Reshaping a minibinder against an iron-molybdenum cofactor biosynthesis domain

The surface this binder covers centers on an exposed strand bearing methionine and phenylalanine. Beside it lie a helix and loop whose glycines leave the backbone accessible, with aspartates toward the edges. The target is a dinitrogenase iron-molybdenum cofactor biosynthesis domain-containing protein from Bacillota.

Target sequence: MRIAIPVVSGEVFSPLANAEAFHFYEDDHGKIVREFLEPMEENGTDAAVGLLERYGIDALLCGTIDDTERTAVGMAGIMLFPGYSGKADDAALRFLSGSVVSDPNNHCNACGFKGACSLKDKGGCGGN

Starting 63-residue minibinder: SPILSYEEMIELAKKEIADADPLQAEIFFAHMKRGKKKGISNSILQLGLLNYIAYIKEKRAAQ

Folding the sequences together gives this model.
């Protein structure tokens, strides 16, 4: 799954249209396996959504969002999860913690969000 | 915890969204289908659905 967070200085930023960059995360079974920062080339909702579409983003985590932004994101086929604040890495880890709680016998059950509590990406904890 | 099945989520979306805004409902159903095909967990899909239902209800109450 590909996750995007609009950021300024590594923190969740609103409004979406004025973010400095998007922090992208790719997860594999609740574990972050890739991340990178993608600067916005121009401001505005259309530019932001176009960038998210280009990178095949599945989920957008943000702080606040207005009706115009919400409609544009929804029409792009991107799931929207508002109400985050603080460090973008922490927001991504909190979000992903809900995706790994379904299997307590998973041998990598600690890797999904505890291994990333120090903001270091831990590869190798595949699902199941 | 009460994580809905994909079919139960589709039924809930039909009940809560489809009458309010049929175009937005169609977009959201395509989104759910895409997410399921990509292996996105039902807990994440359900969170997305519940957030969208809450938004639709808030928007209707403002009208």
């Amino acid at each position: 799954m590909r996750i995007a967070i609009p950021v300024v200085s590594g923190e969740v930023f609103s409004p979406l249209a004025n973010a400095e960059a998007f922090h992208f995360y790719e997860d594999d079974h609740g574990k972050i396996v890739r991340e990178f920062l993608e600067p916005m080339e121009e401001n505005g909702t259309d530019a932001a959504v176009g960038l998210l579409e280009r990178y095949g983003i599945d989920a957008l985590l943000c702080g606040t969002i207005d009706d115009t932004e919400r409609t544009a994101v929804g029409m792009a086929g991107i799931m929207l999860f508002p109400g985050y604040s603080g460090k973008a890495d922490d927001a991504a880890l909190r979000f992903l913690s809900g995706s790994v709680v379904s299997d307590p016998n998973n041998h990598c059950n600690a890797c999904g969000f505890k291994g990333a509590c120090s903001l270091k990406d831990k590869g190798g904890c595949g699902g199941n | 915890s009460p994580i809905l099945s994909y079919e139960e989520m589709i039924e809930l979306a039909k009940k809560e969204i489809a009458d309010a805004d049929p175009l937005q409902a169609e977009i959201f159903f395509a989104h759910m289908k895409r997410g399921k095909k990509k292996g996105i967990s039902n807990s994440i899909l359900q969170l997305g659905l519940l957030n969208y239902i809450a938004y639709i209800k808030e928007k209707r109450a403002a009208q």

All structures and binding outcomes here come from computation, not experiment.

At the start, the binder's second helix lies against target residues Gly74 to Met79, and its third helix reaches target Met1, Phe81 and Phe95. Each trial makes replacements in the current lead, the best design so far, and these carry forward only when the variant takes the lead. Residues belong to the binder unless marked as the target's.

1. Q: What does H31N do in the second helix? A: The design becomes far more likely to bind, by the model, and takes the lead. Histidine rests against target Gly77, Ile78 and Met79. Asparagine keeps the glycine contact and hydrogen-bonds to the backbone of target Gly74 and Ile78. The smaller side chain probably fits this stretch of exposed backbone better than a ring does.

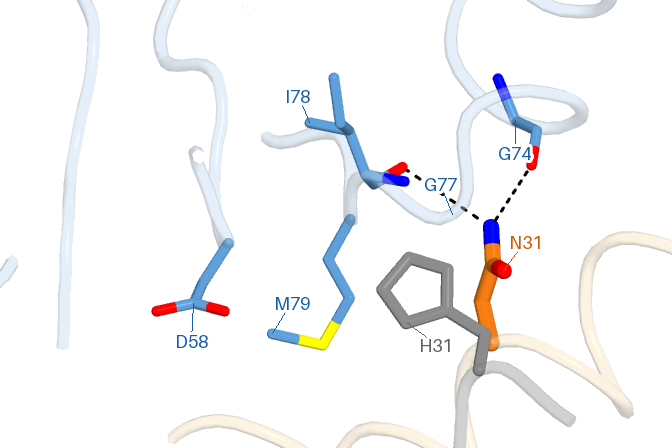
H31N near target Gly74, Gly77 and Ile78, with the old side chain gray, the new one orange and target residues blue. In every panel, a dashed line is a polar contact in that particular model; the discussion ignores those that don't recur across predictions.

2. Q: How does R34Q fare, one turn further along? A: Predicted binding is about the same, so Arg34 stays. Arginine hydrogen-bonds to the backbone of target Gly77, which glutamine only grazes. The binder shifts and Asn31 loses its bond to target Ile78, suggesting that neither bond is essential.

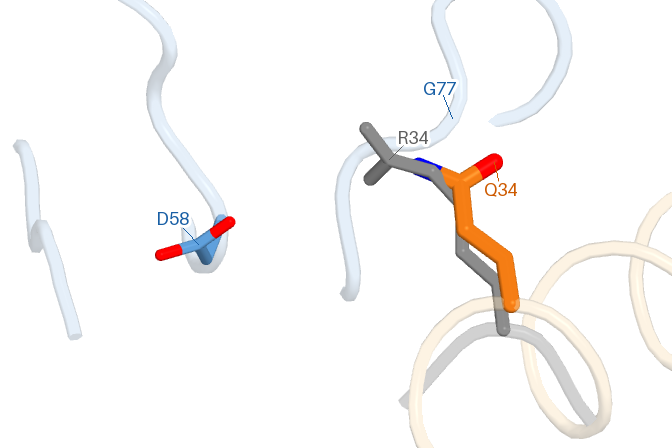
R34Q beside target Asp58 and Gly77.

3. Q: What about I3L, in the opening loop? A: The model sees little difference, and the current lead stands. Neither side chain has a lasting contact with the target. The binder moves, again giving up the bond from Asn31 to target Ile78 at no evident cost.

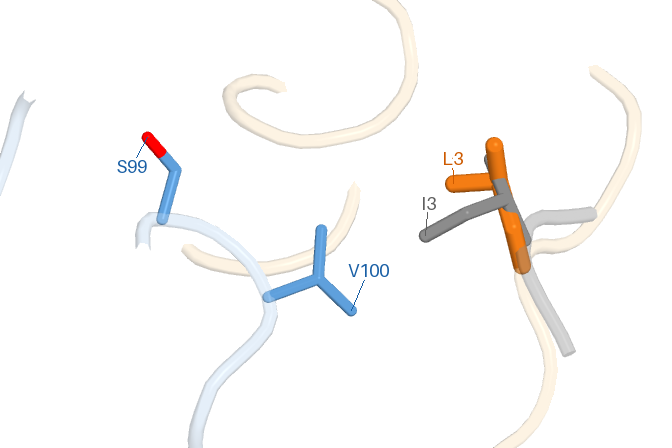
I3L with target Ser99 and Val100.

4. Q: What follows from I27S, in the second helix? A: This variant is less likely to bind, by the model, and is dropped. Isoleucine covers target Gly74 and Met75, while serine reaches only the glycine, and Arg34 stops packing against target Gly77. Serine may offer too little nonpolar surface for this patch.

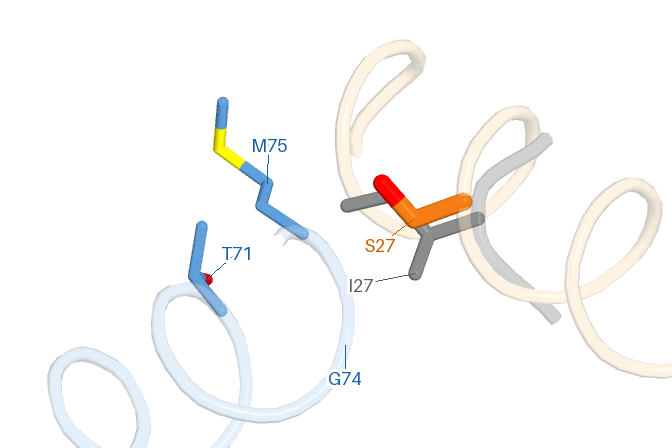
I27S facing target Thr71, Gly74 and Met75.

5. Q: How does S1A affect the design? A: The model rates it less likely to bind, so Ser1 remains. Neither version of this terminal residue holds onto the target. Elsewhere, Asn51 gains contact with target Pro82 and Asn31 loses its bond to target Ile78, but these changes do not clearly explain the result.

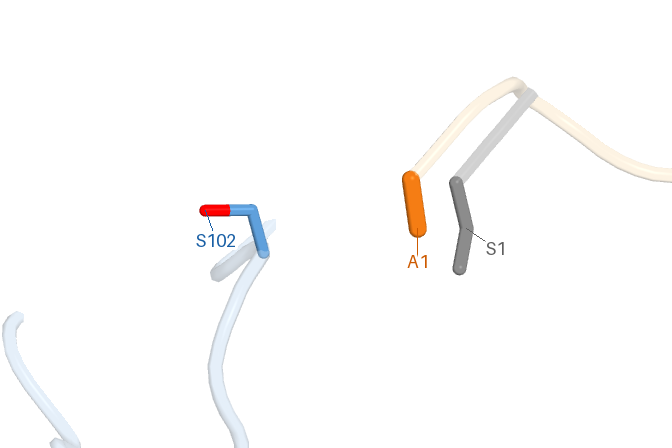
S1A with target Ser102.

6. Q: What happens when R34L is paired with the loop replacement I40W? A: The computed chance of binding holds level, and neither is kept. Leucine touches target Gly77 without arginine's hydrogen bond. Tryptophan adds target Asp58 and Phe81 to the Met1 and Met79 that isoleucine already covers, and the binder shifts. A gain and a loss could be cancelling, or both replacements could be neutral.

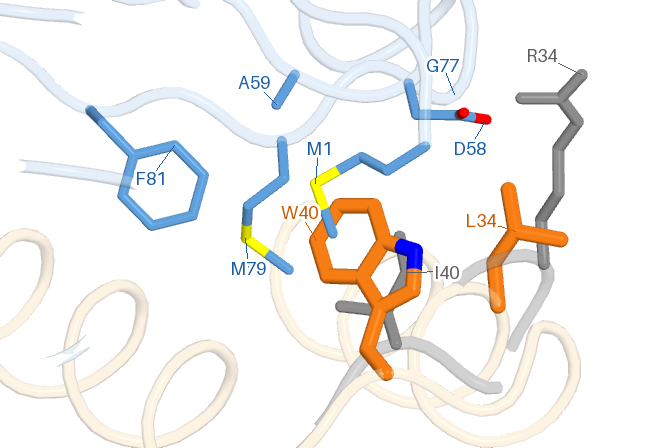
I40W and R34L among target Met1, Asp58, Gly77, Met79 and Phe81.

7. Q: Where does N31W leave the design? A: It is less likely to bind, by the model, and Asn31 stays. Tryptophan trades the backbone bonds at target Gly74 and Ile78 for one at target Asp58. It leans on target Ile78 and Met79, while Ile40 loses its hold on that methionine. As with histidine, a ring may be too bulky here.

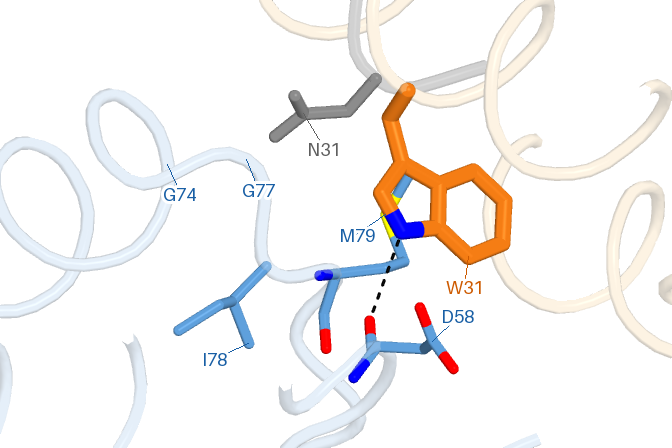
N31W near target Asp58, Gly74, Ile78 and Met79.

8. Q: What does S1E do at the start of the chain? A: Binding becomes less likely in the model, and the replacement is discarded. Glutamate adds a negative charge, but like serine it forms no stable contact with the target. The contacts leave this decline unexplained.

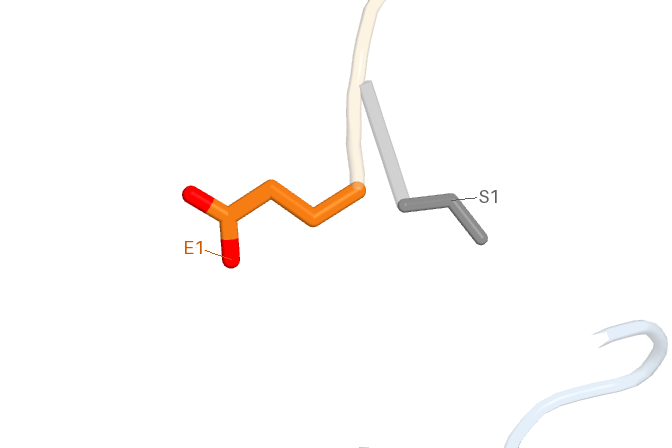
S1E, with the old binder overlaid on the new pose.

9. Q: How do S43D and L49A fare together in the third helix? A: The pair is far less likely to bind, by the model, and is set aside. Ser43 brushes target Ser99, whereas aspartate brushes target Val100 and Val101 in a shifted pose. Position 49 has no lasting target contact in either form. The new charge or weaker packing within the binder could be responsible, but the trial cannot separate them.

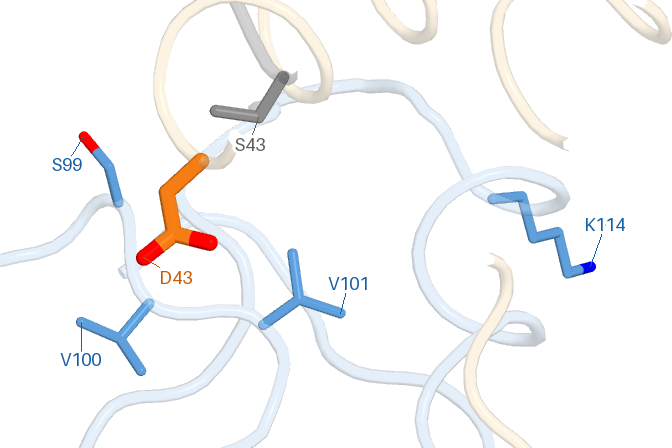
S43D near target Ser99, Val100 and Val101.

10. Q: What comes of combining I40M with N51H? A: The predicted outlook is much the same, leaving the current lead in place. In the loop, methionine retains target Met1 and Met79 and adds target Asp58. In the third helix, histidine settles on target Pro82, which asparagine only skims. These extra contacts bring no clear benefit.

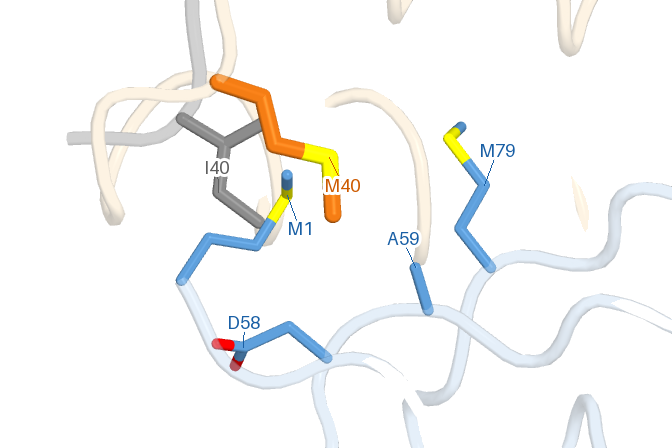
I40M beside target Met1, Asp58 and Met79.

11. Q: What is the effect of G48Y, in the third helix? A: By the model, this design is more likely to bind, and it becomes the current lead. Glycine scarcely reaches target Phe81, while tyrosine lies against both target Met79 and Phe81. Its ring plausibly fills an empty space over the hydrophobic strand. Asn51 also gains target Pro82, though Asn31 loses its bond to target Ile78.

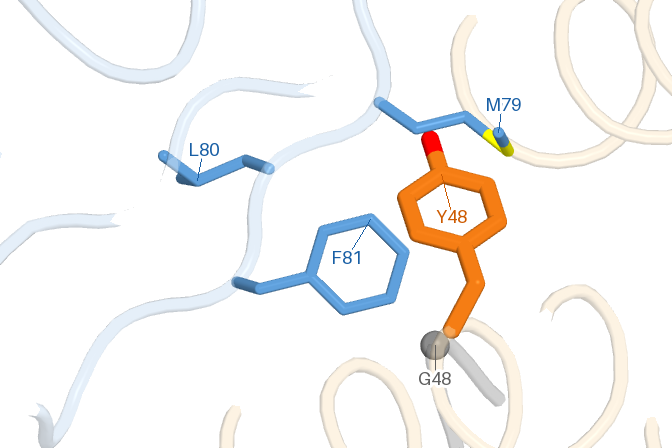
G48Y over target Met79, Leu80 and Phe81.

12. Q: What about N31L together with Y48F? A: The model finds binding about equally likely, so Asn31 and Tyr48 remain. Leucine gives up the backbone bond to target Gly74 and rests on target Gly77 and Ile78. Phenylalanine keeps target Met79 and Phe81. In this pairing at least, both the asparagine's hydrogen bond and the tyrosine's hydroxyl seem dispensable.

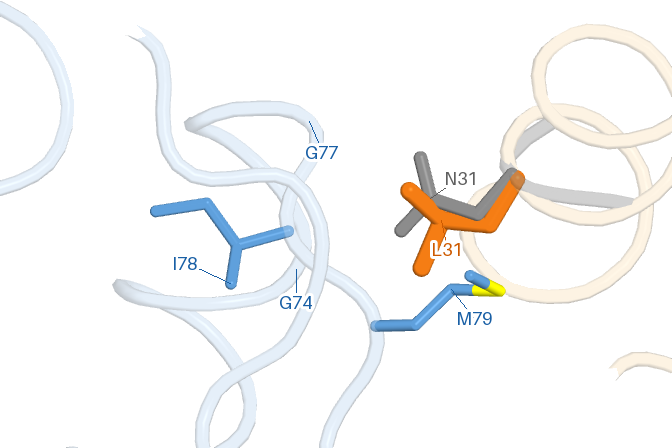
N31L near target Gly74, Gly77 and Ile78, with the old binder overlaid on the new pose.

13. Q: How does Y48I compare? A: It is far less likely to bind, by the model, and tyrosine stays. Isoleucine still touches target Met79 and Phe81, but the binder moves and Leu47 loses target Phe95. Hydrophobicity alone appears insufficient: a flat ring may seat this helix in a way that a branched side chain cannot.

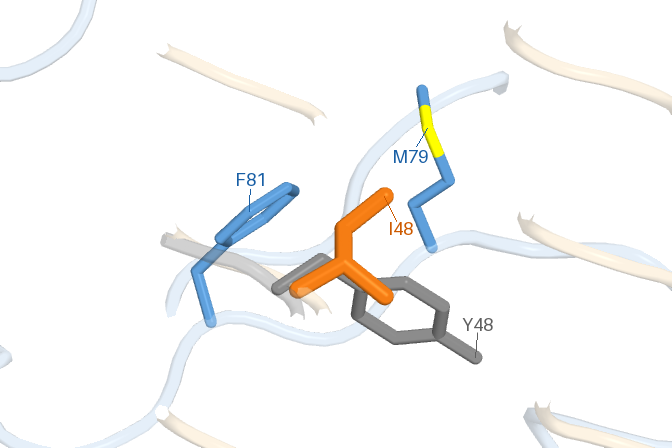
Y48I at target Met79 and Phe81, with the old binder overlaid on the new pose.

14. Q: What does I27T do? A: Modelled binding hardly changes, and Ile27 is retained. Isoleucine now spans target Thr71, Gly74 and Met75, of which threonine keeps only the glycine. Gln24 also loses target Arg70 and its hydrogen bond to target Thr71. Since serine keeps the same glycine contact, threonine's extra methyl group may matter, though the two are tested in different leads.

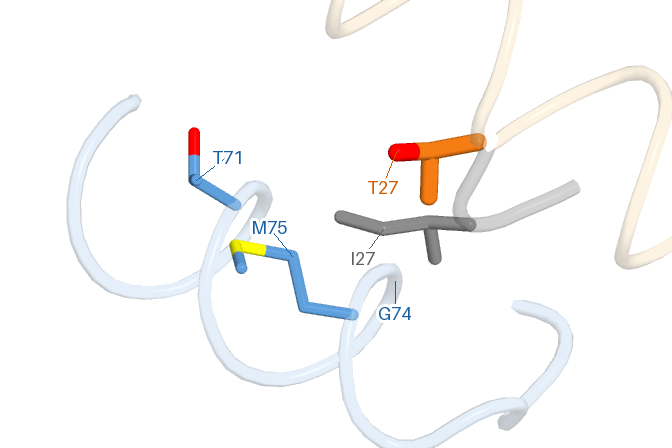
I27T facing target Thr71, Gly74 and Met75.

15. Q: How does the third helix respond to I44P? A: The variant is about as likely to bind, by the model, and is not adopted. Proline keeps isoleucine's contact with target Met1 but loses target Phe95, while Ile40 picks up target Asp58. Proline often disrupts helices, but this position is near the helix's start, where it is more easily accommodated.

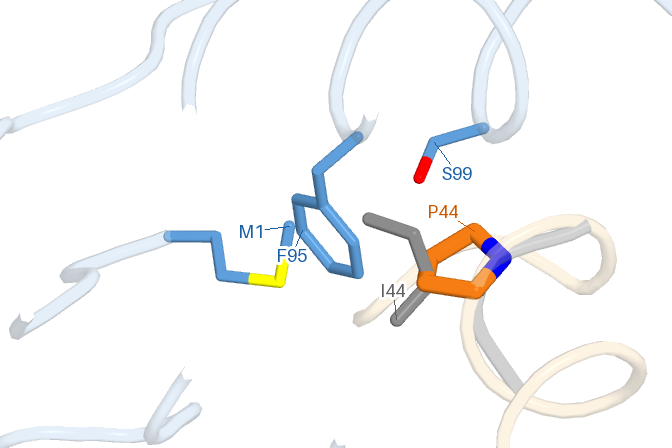
I44P near target Met1 and Phe95, with the old binder overlaid on the new pose.

16. Q: What results from L23T plus L47W? A: The prediction stays roughly level, and the current lead holds. Threonine loses leucine's faint touch on target Thr71. Tryptophan keeps target Phe81 but exchanges target Phe95 for target Val100, Val101, Gly126 and Gly127 as the binder repositions. The wider reach gives this pair no net advantage.

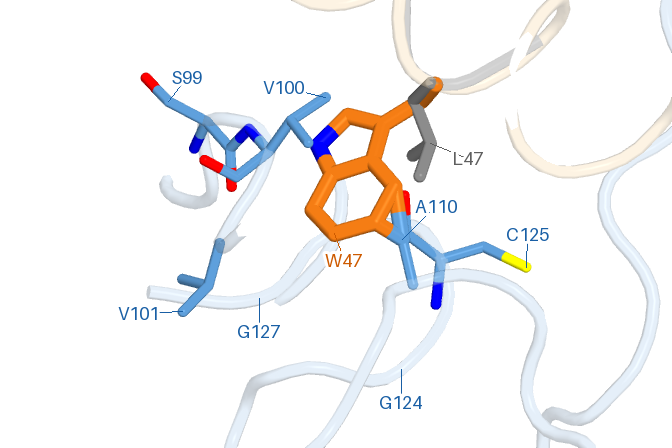
L47W near target Val100, Val101 and Gly127, with the old binder overlaid on the new pose.

17. Q: What happens with N51L and Y52F in the third helix? A: Together they make the design more likely to bind, by the model, and both enter the current lead. Position 51 switches from target Pro82 to target Phe81. Phe52 grazes target Arg70, whereas tyrosine has no lasting target contact. Leucine may extend the hydrophobic cover over the strand, but neither replacement can be credited alone.

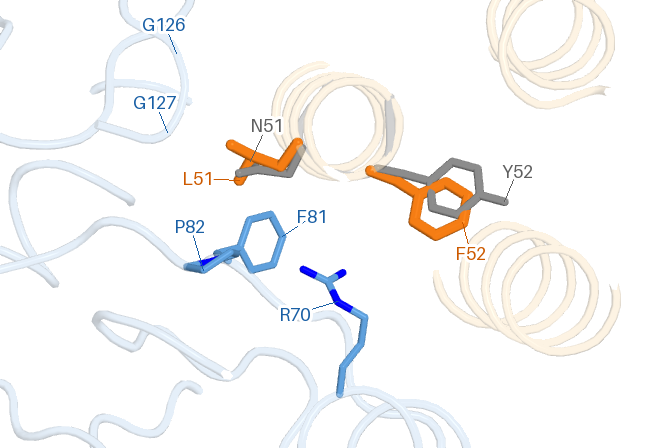
N51L and Y52F near target Arg70, Phe81 and Pro82, with the old binder overlaid on the new pose.

18. Q: What is the effect of I44V? A: The computed likelihood of binding is essentially unchanged, so Ile44 stays. Valine is one carbon smaller yet meets the same target residues, Met1, Phe81 and Phe95, which probably explains the tie.

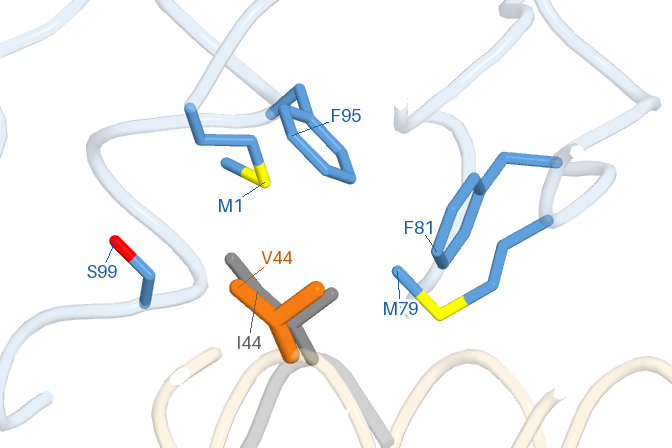
I44V among target Met1, Phe81 and Phe95.

19. Q: How does F52L fare? A: Binding is about as likely as before in the model, and Phe52 remains. Both side chains only skim target Arg70, which Gln24 regains as the binder shifts. An aromatic ring seems unnecessary at this position.

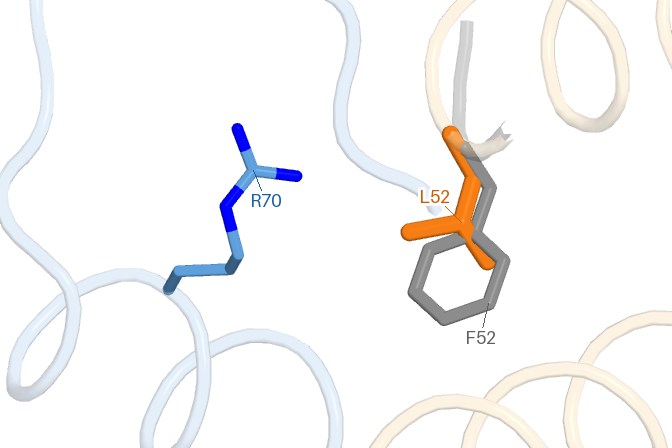
F52L beside target Arg70.

The best design overall comes from trial 17 and carries H31N, G48Y, N51L and Y52F. By the model, it is far more likely to bind than the start, and its interface is predicted with confidence.

Final sequence: SPILSYEEMIELAKKEIADADPLQAEIFFANMKRGKKKGISNSILQLYLLLFIAYIKEKRAAQ

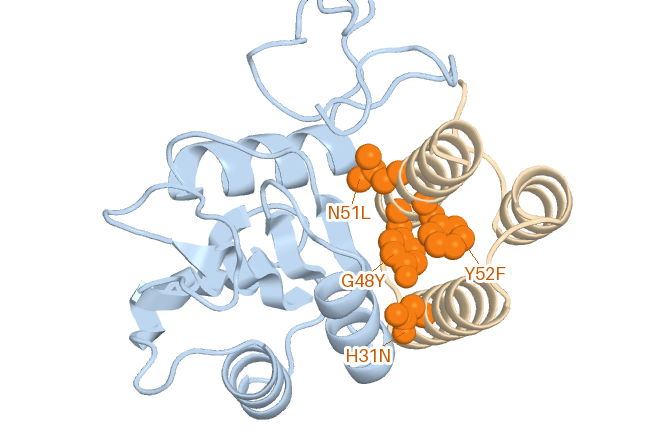
The final complex, with the target pale blue, the binder pale orange and side chains that differ from the start as orange spheres.

On this target, the predictions favor a hydrophobic face over its Met1, Met79, Phe81 and Phe95, supplied by binder positions 40, 44, 47, 48 and 51. Position 48 does best with an aromatic ring, and leucine at 51 is favored in combination with Y52F. Position 44 accepts smaller nonpolar residues, while larger ones at 40 and 47 show no advantage in the pairs tested.

Against target Gly74 to Ile78, the predictions favor a modest side chain at binder position 31, either asparagine or, alongside Phe48, leucine. Position 27 suits isoleucine or threonine. Polar contacts ring the final interface: Lys38 forms a salt bridge with target Asp58, Tyr55 and Lys59 engage target Asp67, and Gln24 hydrogen-bonds to target Thr71, although no trial replaces these residues.

The predictions argue against histidine or tryptophan at binder position 31, serine at 27, glycine or isoleucine at 48, and S43D combined with L49A. They also disfavor alanine or glutamate at position 1, for reasons the contacts do not reveal.